# Designing a nanobody against an Rrf2 family protein

The target is an Rrf2 family protein from Bacillota.

Target sequence: MKISTKGIYALEAMIELASRNTACVSIRDIAAARNCSVKYLEQIFKQLKKAQLLISIRGKDGGYQIAKDPEEITAKDIILAVEEKLDPVVCLSHTCTRSGICRTQPVWMGMQEQIYKVLESKTLKYLTDIYRNEVSA

Starting nanobody, numbered sequentially along the chain: QVQLQESGGGLVQAGGSLRLSCAASGTDSIFVWMGWYRQAPGKERELVAGIVSYGRTNYADSVKSRFTISRDNAKNTVYLQMNSLKPEDTAVYYCAAIDATPDSTRYWGQGTQVTVSS

This is the structural model for those sequences.
């Protein structure tokens, strides 16, 4: 399994947005804070908007804003918004003709379940709180 | 069809107050974001205030501390309480909303005139 640079930047950008006192933040400010190009971050934000995790607010005092309560957004939601492949192992489905005879399937499904469980257990609120404690402590 | 209807505009003396309302009809879905823009004669439409469905707000610098945005999700309605009004607040105020669809569809009201006389 490999989380791309895009997945890492998406998660970090969402934490940055959630940590700000203002609800709307310009993409230029986020790009500067994360030391990445505005053009690259625009690609990530387009996917986050499509996944209904971000909205853009037009106007001088607008910017990007988190679309849902950070308590309702998980690390899984953010990573899957920008990653084409998340599964660390090819998961055999009930539509796979080998699923009924594959003796290793319980191992792979168990591993996938734990990976998803970890990602789902980390809300954006939780990650933002950790970030704030580490910065201020 | 989704429609936004503003009300509460009018003429008021400087230092006075007005409360704008905007009710959405044609949907039972909660909008991700609702807000107000304004456009004075000869100027570009500008953001005044916004509020997301979970309660966080944002304001233009020119209206901070004087204006308060709130929403009632059960009524699909957004409110703008405008206090300490100034002649420069004179504009047509437009309600706007963004839905929860992947396209983030944007809706606009017809606008309501607010005139602040000195």
């Amino acid at each position: 399994m490999k989380i791309s640079t895009k997945g890492i930047y998406a998660l970090e950008a969402m934490i940055e947005l959630a940590s700000r006192n203002t609800a709307c933040v310009s993409i230029r400010d986020i790009a500067a804070a994360r030391n990445c190009s505005v053009k690259y971050l625009e690609q990530i934000f387009k996917q986050l908007k499509k996944a209904q995790l971000l909205i853009s607010i037009r106007g001088k005092d607008g910017g990007y804003q988190i679309a849902k309560d950070p308590e309702e957004i998980t690390a899984k939601d953010i990573i899957l918004a920008v990653e084409e492949k998340l599964d660390p192992v090819v998961c055999l489905s009930h539509t796979c003709t080998r699923s009924g005879i594959c003796r290793t399937q319980p191992v792979w499904m168990g591993m996938q379940e734990q990976i998803y469980k970890v990602l789902e257990s980390k809300t954006l609120k939780y990650l933002t709180d950790i970030y704030r404690n580490e910065v201020s402590a | 069809q989704v429609q936004l209807q503003e009300s509460g505009g009018g003429l008021v003396q400087a230092g006075g107050s007005l409360r704008l309302s905007c009710a959405a009809s044609g949907t039972d879905s909660i909008f991700v974001w609702m807000g107000w823009y304004r456009q004075a004669p000869g100027k570009e439409r500008e953001l005044v205030a916004g509020i997301v469905s979970y309660g966080r707000t944002n304001y233009a610098d020119s209206v901070k501390s004087r204006f308060t945005i709130s929403r009632d999700n059960a009524k699909n309605t957004v409110y703008l309480q405008m206090n300490s009004l100034k002649p420069e607040d004179t504009a047509v105020y437009y309600c706007a909303a963004i839905d929860a669809t992947p396209d983030s569809t944007r809706y606009w009201g017809q606008g309501t005139q607010v005139t602040v006389s000195s």

All structures and binding effects here come from computation, not measurement.

## Step 1: V52A/Y54V/R56L

What does V52A/Y54V/R56L do to the binder's affinity for the target?

Result: It sharply lowers predicted affinity, so the starting design remains the current lead.

In the binder's CDR2, Val52 rests on target Gln65, Tyr54 hydrogen-bonds to the target's Ile66 backbone, and Arg56 to its backbone from Arg20 to Thr22. The replacements cannot make side-chain hydrogen bonds, a plausible cost, but the variant has no reliable pose.

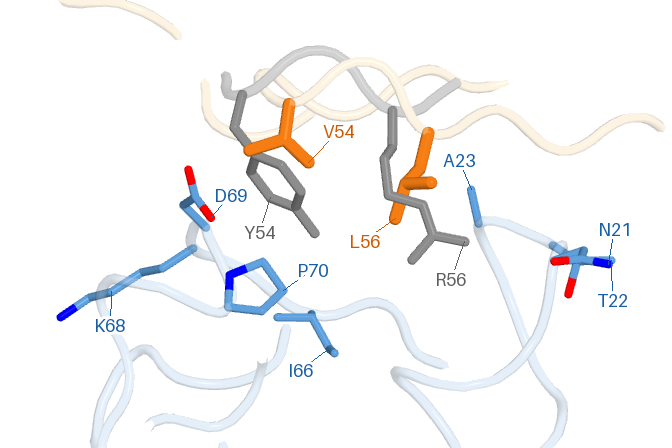
R56L and Y54V near target Asn21 to Ala23, Ile66 and Lys68 to Pro70, with old side chains gray, new ones orange and target residues blue. The close-ups each come from a single predicted structure, whose polar contacts are dashed; the discussion ignores those that don't recur across predictions.

## Step 2: N58V

How, does N58V change binding?

Result: It severely erodes predicted binding.

Asn58, in CDR2, lies against target Ala23 and Cys24. Valine is nonpolar and branches close to the backbone, which may suit this loop poorly, though its placement is uncertain.

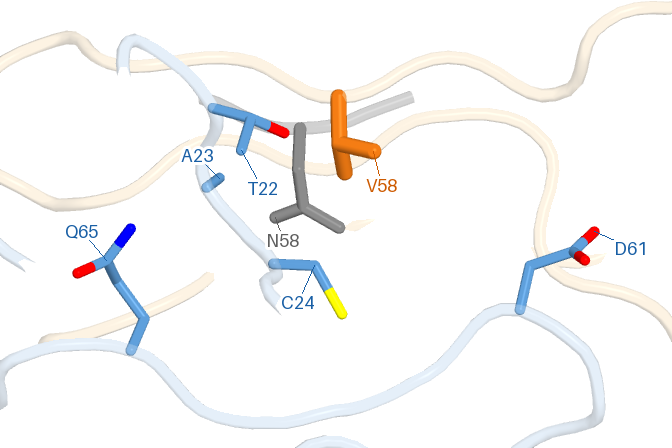
N58V near target Thr22, Ala23 and Cys24.

## Step 3: S104L

Does S104L improve binding, or is it a liability?

Result: It is a major predicted liability.

Ser104, in CDR3, only grazes target Ile55. Leucine might seem a good hydrophobic partner, yet no dependable pose emerges, and the contacts do not explain the loss.

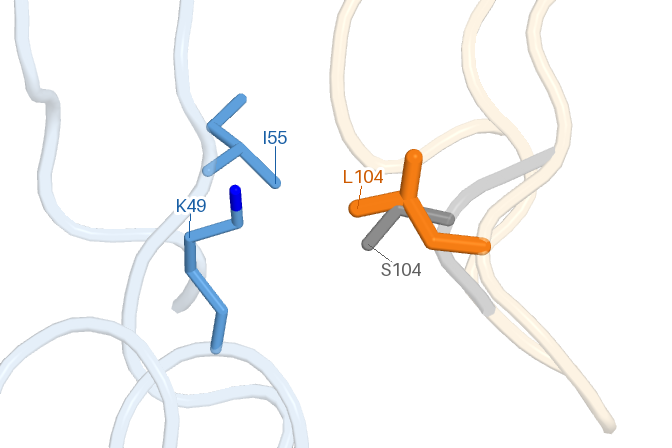
S104L overlaid on the earlier pose, near target Lys49 and Ile55.

## Step 4: R56E

Is R56E positive, negative or null for affinity?

Result: Negative, by prediction.

The binder's Arg56 can donate hydrogen bonds to the backbone oxygens of target Arg20, Asn21 and Thr22. Glutamate's charged group only accepts such bonds, a likely mismatch, although the new pose is unresolved.

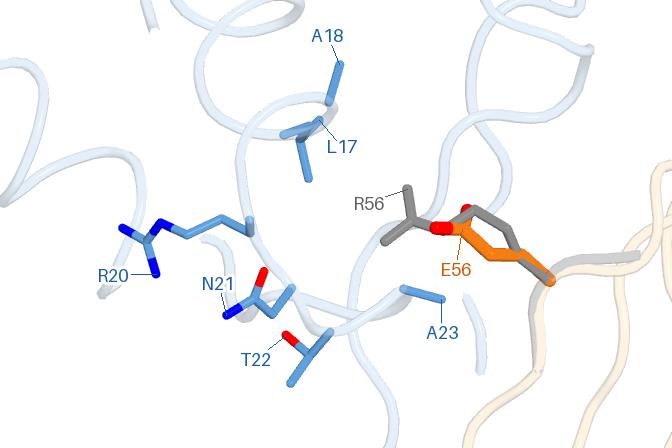
R56E overlaid on the earlier pose, near target Arg20 to Ala23.

## Step 5: Y59R/T101V

What does Y59R/T101V do to affinity?

Result: It lowers predicted affinity steeply.

Tyr59 in CDR2 has no lasting target contact, and Thr101 in CDR3 just brushes target Gln52. Such sparse contacts cannot explain why the variant lacks a trustworthy pose.

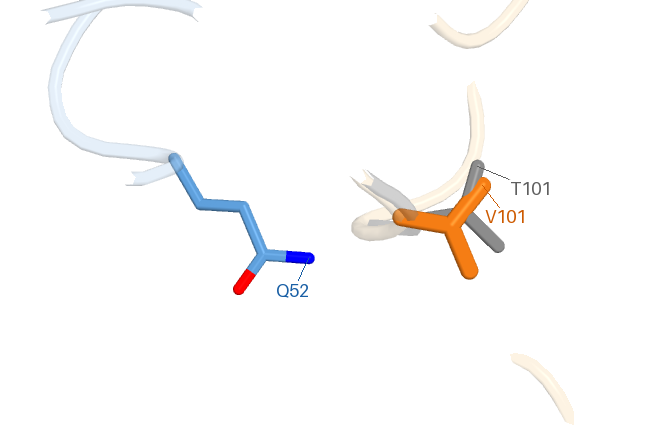
T101V overlaid on the earlier pose, near target Gln52.

## Step 6: Y54H

How does Y54H change binding?

Result: It greatly weakens modelled binding.

The binder's Tyr54 lies along target Lys68, Asp69 and Pro70 while hydrogen-bonding to the Ile66 backbone. Histidine is shorter and may be unable to do both jobs; the model cannot place it with confidence.

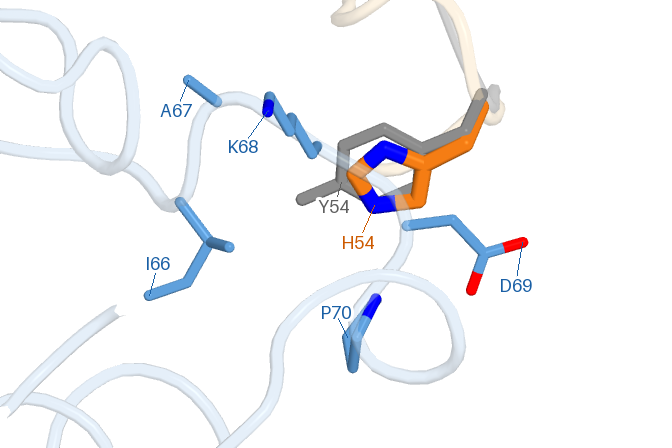
Y54H near target Ile66 to Pro70.

## Step 7: W33Q/V52I/P102L

Is W33Q/V52I/P102L an improvement or a liability?

Result: A serious liability, as predicted. The starting design is still the current lead.

Trp33 in CDR1 covers target Ile55 and Ile57, while the binder's Val52 and Pro102 meet target Gln65 and Gln52, respectively. Glutamine gives up a broad hydrophobic ring, but with three replacements and no settled pose, the cause stays open.

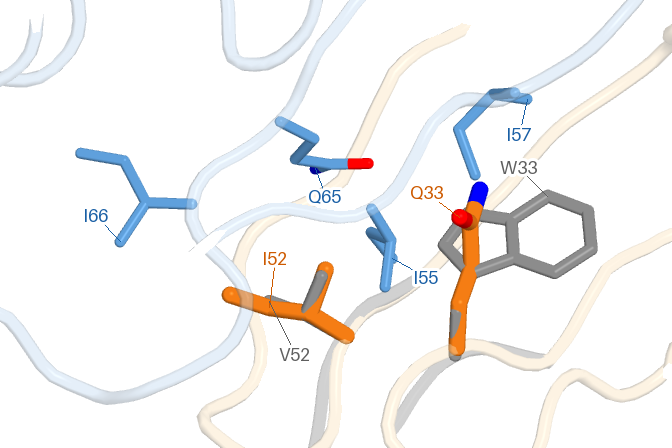
W33Q and V52I overlaid on the earlier pose, near target Ile55, Ile57 and Gln65.

## Step 8: I98Y/R106D

Would you rate I98Y/R106D positive, negative or null?

Result: Positive for predicted affinity. This variant becomes the current lead.

In CDR3, Arg106 hydrogen-bonds to target Ser56 but sits near the like-charged target Arg58. Asp106 trades those bonds for a salt bridge with Arg58. Binder position 98 goes from packing on target Ile55 to skimming Ser56. Turning repulsion into attraction is an appealing explanation, though this step does not separate the replacements.

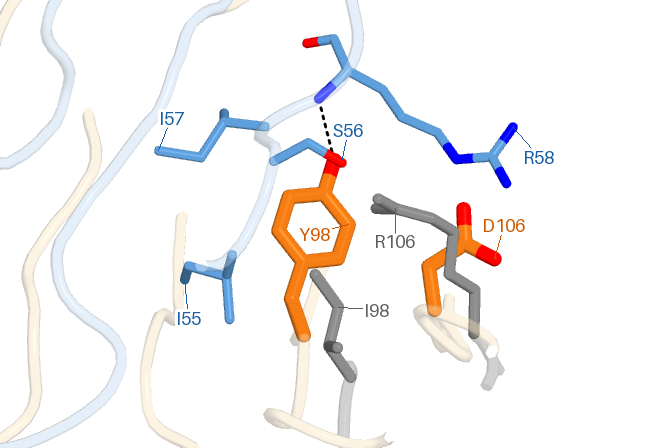
R106D and I98Y near target Ile55 to Arg58.

## Step 9: T101E

What does T101E do to affinity?

Result: It raises predicted affinity and joins I98Y/R106D in the current lead.

Like threonine, the binder's Glu101 hardly reaches target Gln52, but neighboring Pro102 gains contact with target Lys50. The benefit may be indirect, through loop position or an added negative charge near that lysine.

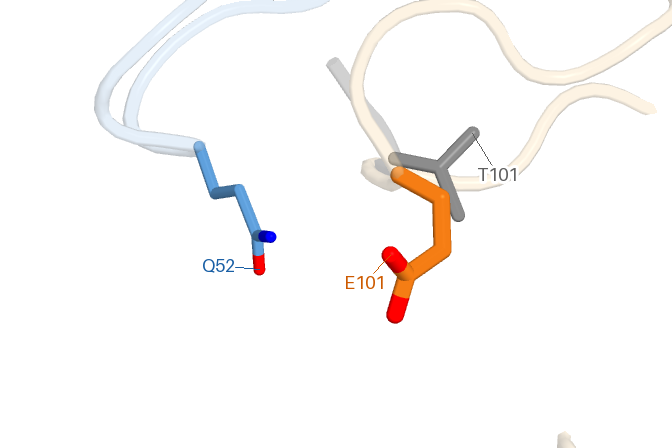
T101E near target Gln52.

## Step 10: N58V/Y98I

How does N58V/Y98I change binding?

Result: It erodes predicted binding, and the current lead stands.

The binder's Val58 keeps target Cys24 but loses Ala23. In the current lead, Tyr98 rests on target Ile57 and Arg58, whereas Ile98 only skims Ile55 to Ile57. Both sites loosen, so neither can be singled out yet.

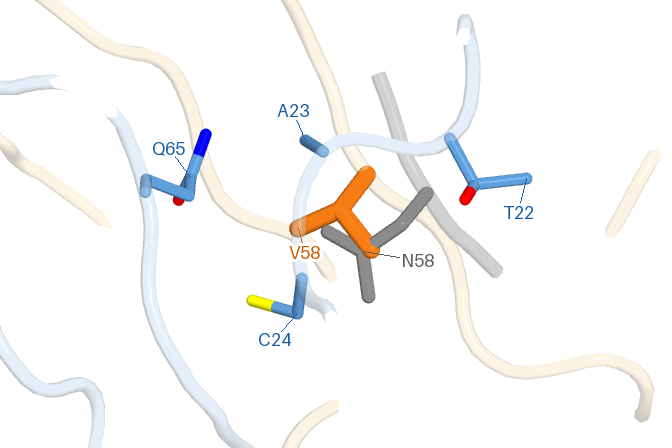
N58V near target Thr22, Ala23, Cys24 and Gln65.

## Step 11: N58V

Does N58V alone help the current lead, or is it a liability?

Result: It is a large predicted liability.

Val58 again loses target Ala23, and the binder's Trp33 slips off target Ile55. Asparagine apparently fits this spot better. Since the paired variant suffers less, Y98I probably does not cause the loss in step 10.

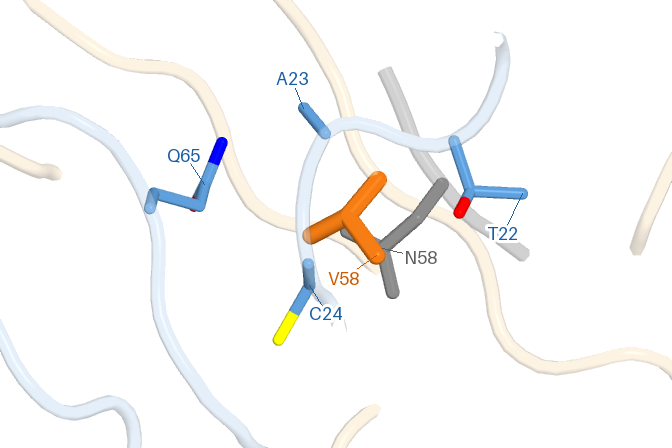
N58V beside target Thr22 to Cys24 and Gln65.

## Step 12: E101S/D106E

Is E101S/D106E positive, negative or null?

Result: Negative, the prediction says.

The binder's Glu106 preserves the salt bridge to target Arg58, and Ser101 stays at the fringe of target Gln52. These contacts reveal no cause; losing the charge at 101 or lengthening the acid at 106 could each matter.

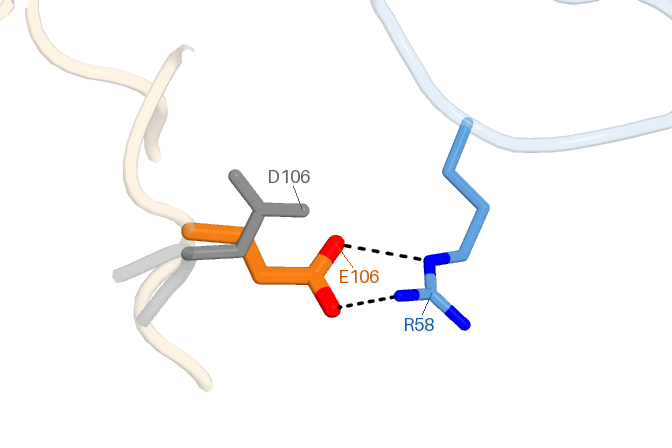
D106E near target Arg58.

## Step 13: D106Y

What does D106Y do to affinity?

Result: Predicted affinity falls sharply.

The binder's Tyr106 hydrogen-bonds to the backbone of target Ser56 and Arg58, but the salt bridge disappears, and Tyr98 leaves target Ile57 and Arg58. New hydrogen bonds seem a poor exchange for the charge pair and that packing.

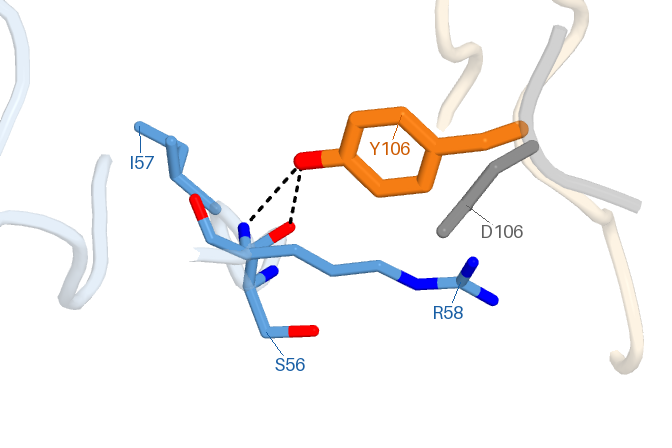
D106Y near target Ser56, Ile57 and Arg58.

## Step 14: Y98E

How does Y98E change binding?

Result: It badly erodes computed binding.

The binder's Tyr98 packs against target Ile57 and Arg58. Glu98 makes only glancing contacts and forms no salt bridge with that arginine. Beside the target's isoleucines, this position appears to need nonpolar surface.

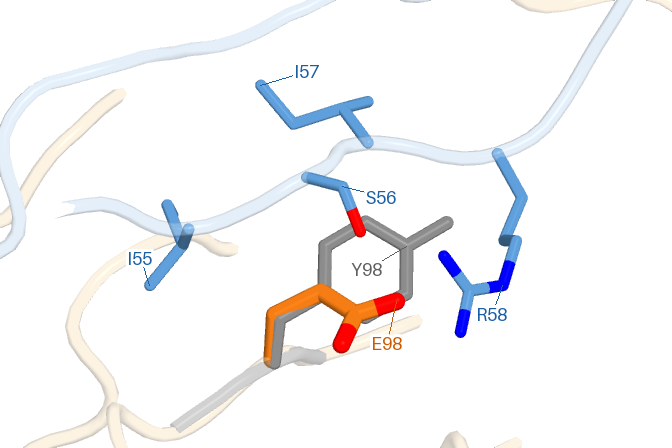
Y98E near target Ile55 to Arg58.

## Step 15: P102I/D106N

Does P102I/D106N improve binding, or is it a liability?

Result: It is a predicted liability.

The binder's Ile102 loses proline's contacts with target Lys50 and Gln52, and neutral Asn106 lets go of target Arg58. A new salt bridge from binder Asp103 to target Lys49 apparently cannot compensate.

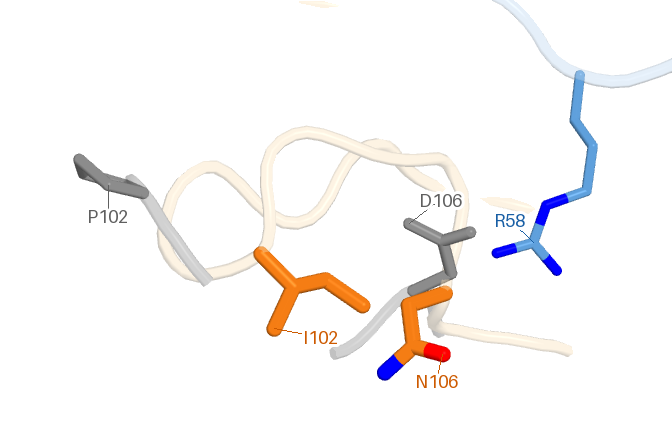
P102I and D106N near target Arg58, with the old binder overlaid on the new pose.

## Step 16: R56T/A100V/P102H

How would you rate R56T/A100V/P102H for affinity?

Result: Negative in the model.

The binder's Thr56 touches target Asn21 and Thr22 but lacks arginine's hydrogen bonds, in the current lead made to the Ala18 and Arg20 backbone. Binder Val100 keeps alanine's contact with target Gln52, while His102 disengages. Either loss could contribute.

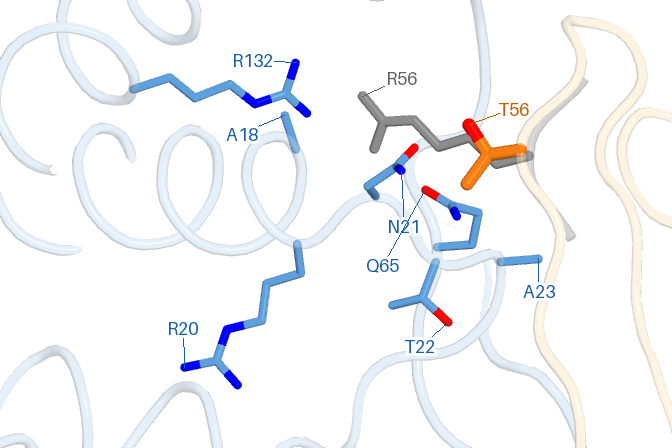
R56T near target Ala18, Arg20 to Ala23 and Arg132.

## Step 17: I51K/Y54T/Y98F

What does I51K/Y54T/Y98F do to affinity?

Result: It lowers predicted affinity by a wide margin, leaving the step 9 design as the current lead.

Binder position 51 stays marginal, and Phe98 preserves the packing on target Ile57 and Arg58. Thr54, however, loses tyrosine's hydrogen bonds to target Gln65 and Ile66 and nearly all its packing. That makes it the likeliest cause, consistent with Y54H.

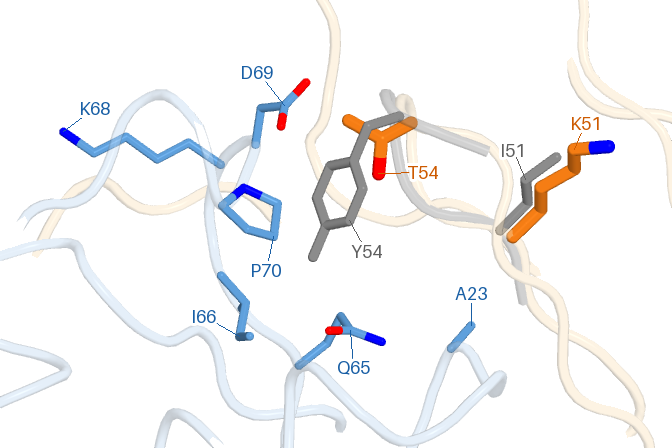
Y54T and I51K near target Ala23, Gln65, Ile66 and Lys68 to Pro70.

## Step 18: V32A/R56Y/Y98I

How does V32A/R56Y/Y98I change binding?

Result: It boosts predicted binding, and the variant becomes the current lead.

The binder's Tyr56 keeps a hydrogen bond to the target's Ala18 backbone, trades the Arg20 bond for one to Asn21, and removes a positive charge near target Arg132. Binder Ala32 retains valine's contacts with target Ile55 and Ala67, and Ile98 settles on target Ile55 and Ile57. All three look compatible with the site, but none can take sole credit.

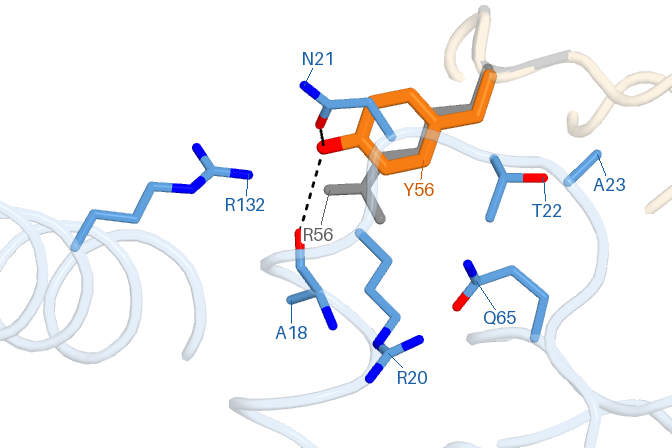
R56Y near target Ala18, Arg20 to Ala23 and Arg132.

## What this target wants

The best design comes from step 18 and carries V32A/R56Y/T101E/R106D, with position 98 back at isoleucine. Its predicted binding is far better than the start's, and its interface is modelled with confidence.

Final sequence: QVQLQESGGGLVQAGGSLRLSCAASGTDSIFAWMGWYRQAPGKERELVAGIVSYGYTNYADSVKSRFTISRDNAKNTVYLQMNSLKPEDTAVYYCAAIDAEPDSTDYWGQGTQVTVSS

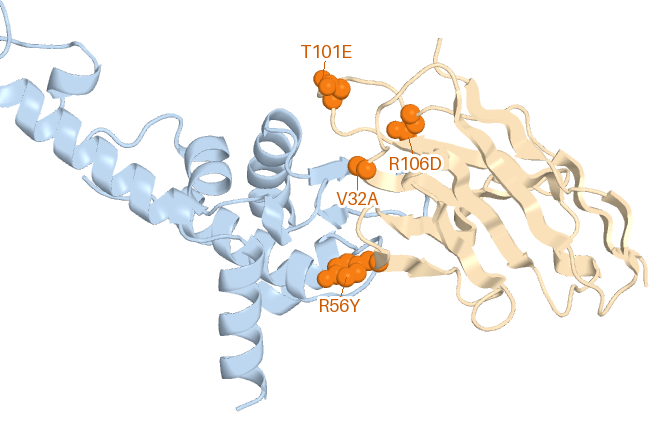
The whole final complex, with the target pale blue, the binder pale orange and side chains that differ from the start as orange spheres.

The predictions favor nonpolar cover over target Ile55 and Ile57, supplied by the binder's Ala32, Trp33 and Ile98. Beside that patch, target Arg58 meets the binder's framework Tyr37 and favors an acidic partner at 106, with aspartate in the best design.

In CDR2, they favor Tyr54 along target Ile66 to Pro70, and a long hydrogen-bond donor at 56, such as tyrosine, reaching target Ala18 and Asn21. Binder Thr57 and Asn58 hold the target's loop from Thr22 to Cys24. In CDR3, they favor Glu101, and keeping Pro102 against target Gln52.

The predictions disfavor smaller side chains at binder position 54, glutamate at 56 or 98, valine at 58, leucine at 104 and giving up the negative charge at 106.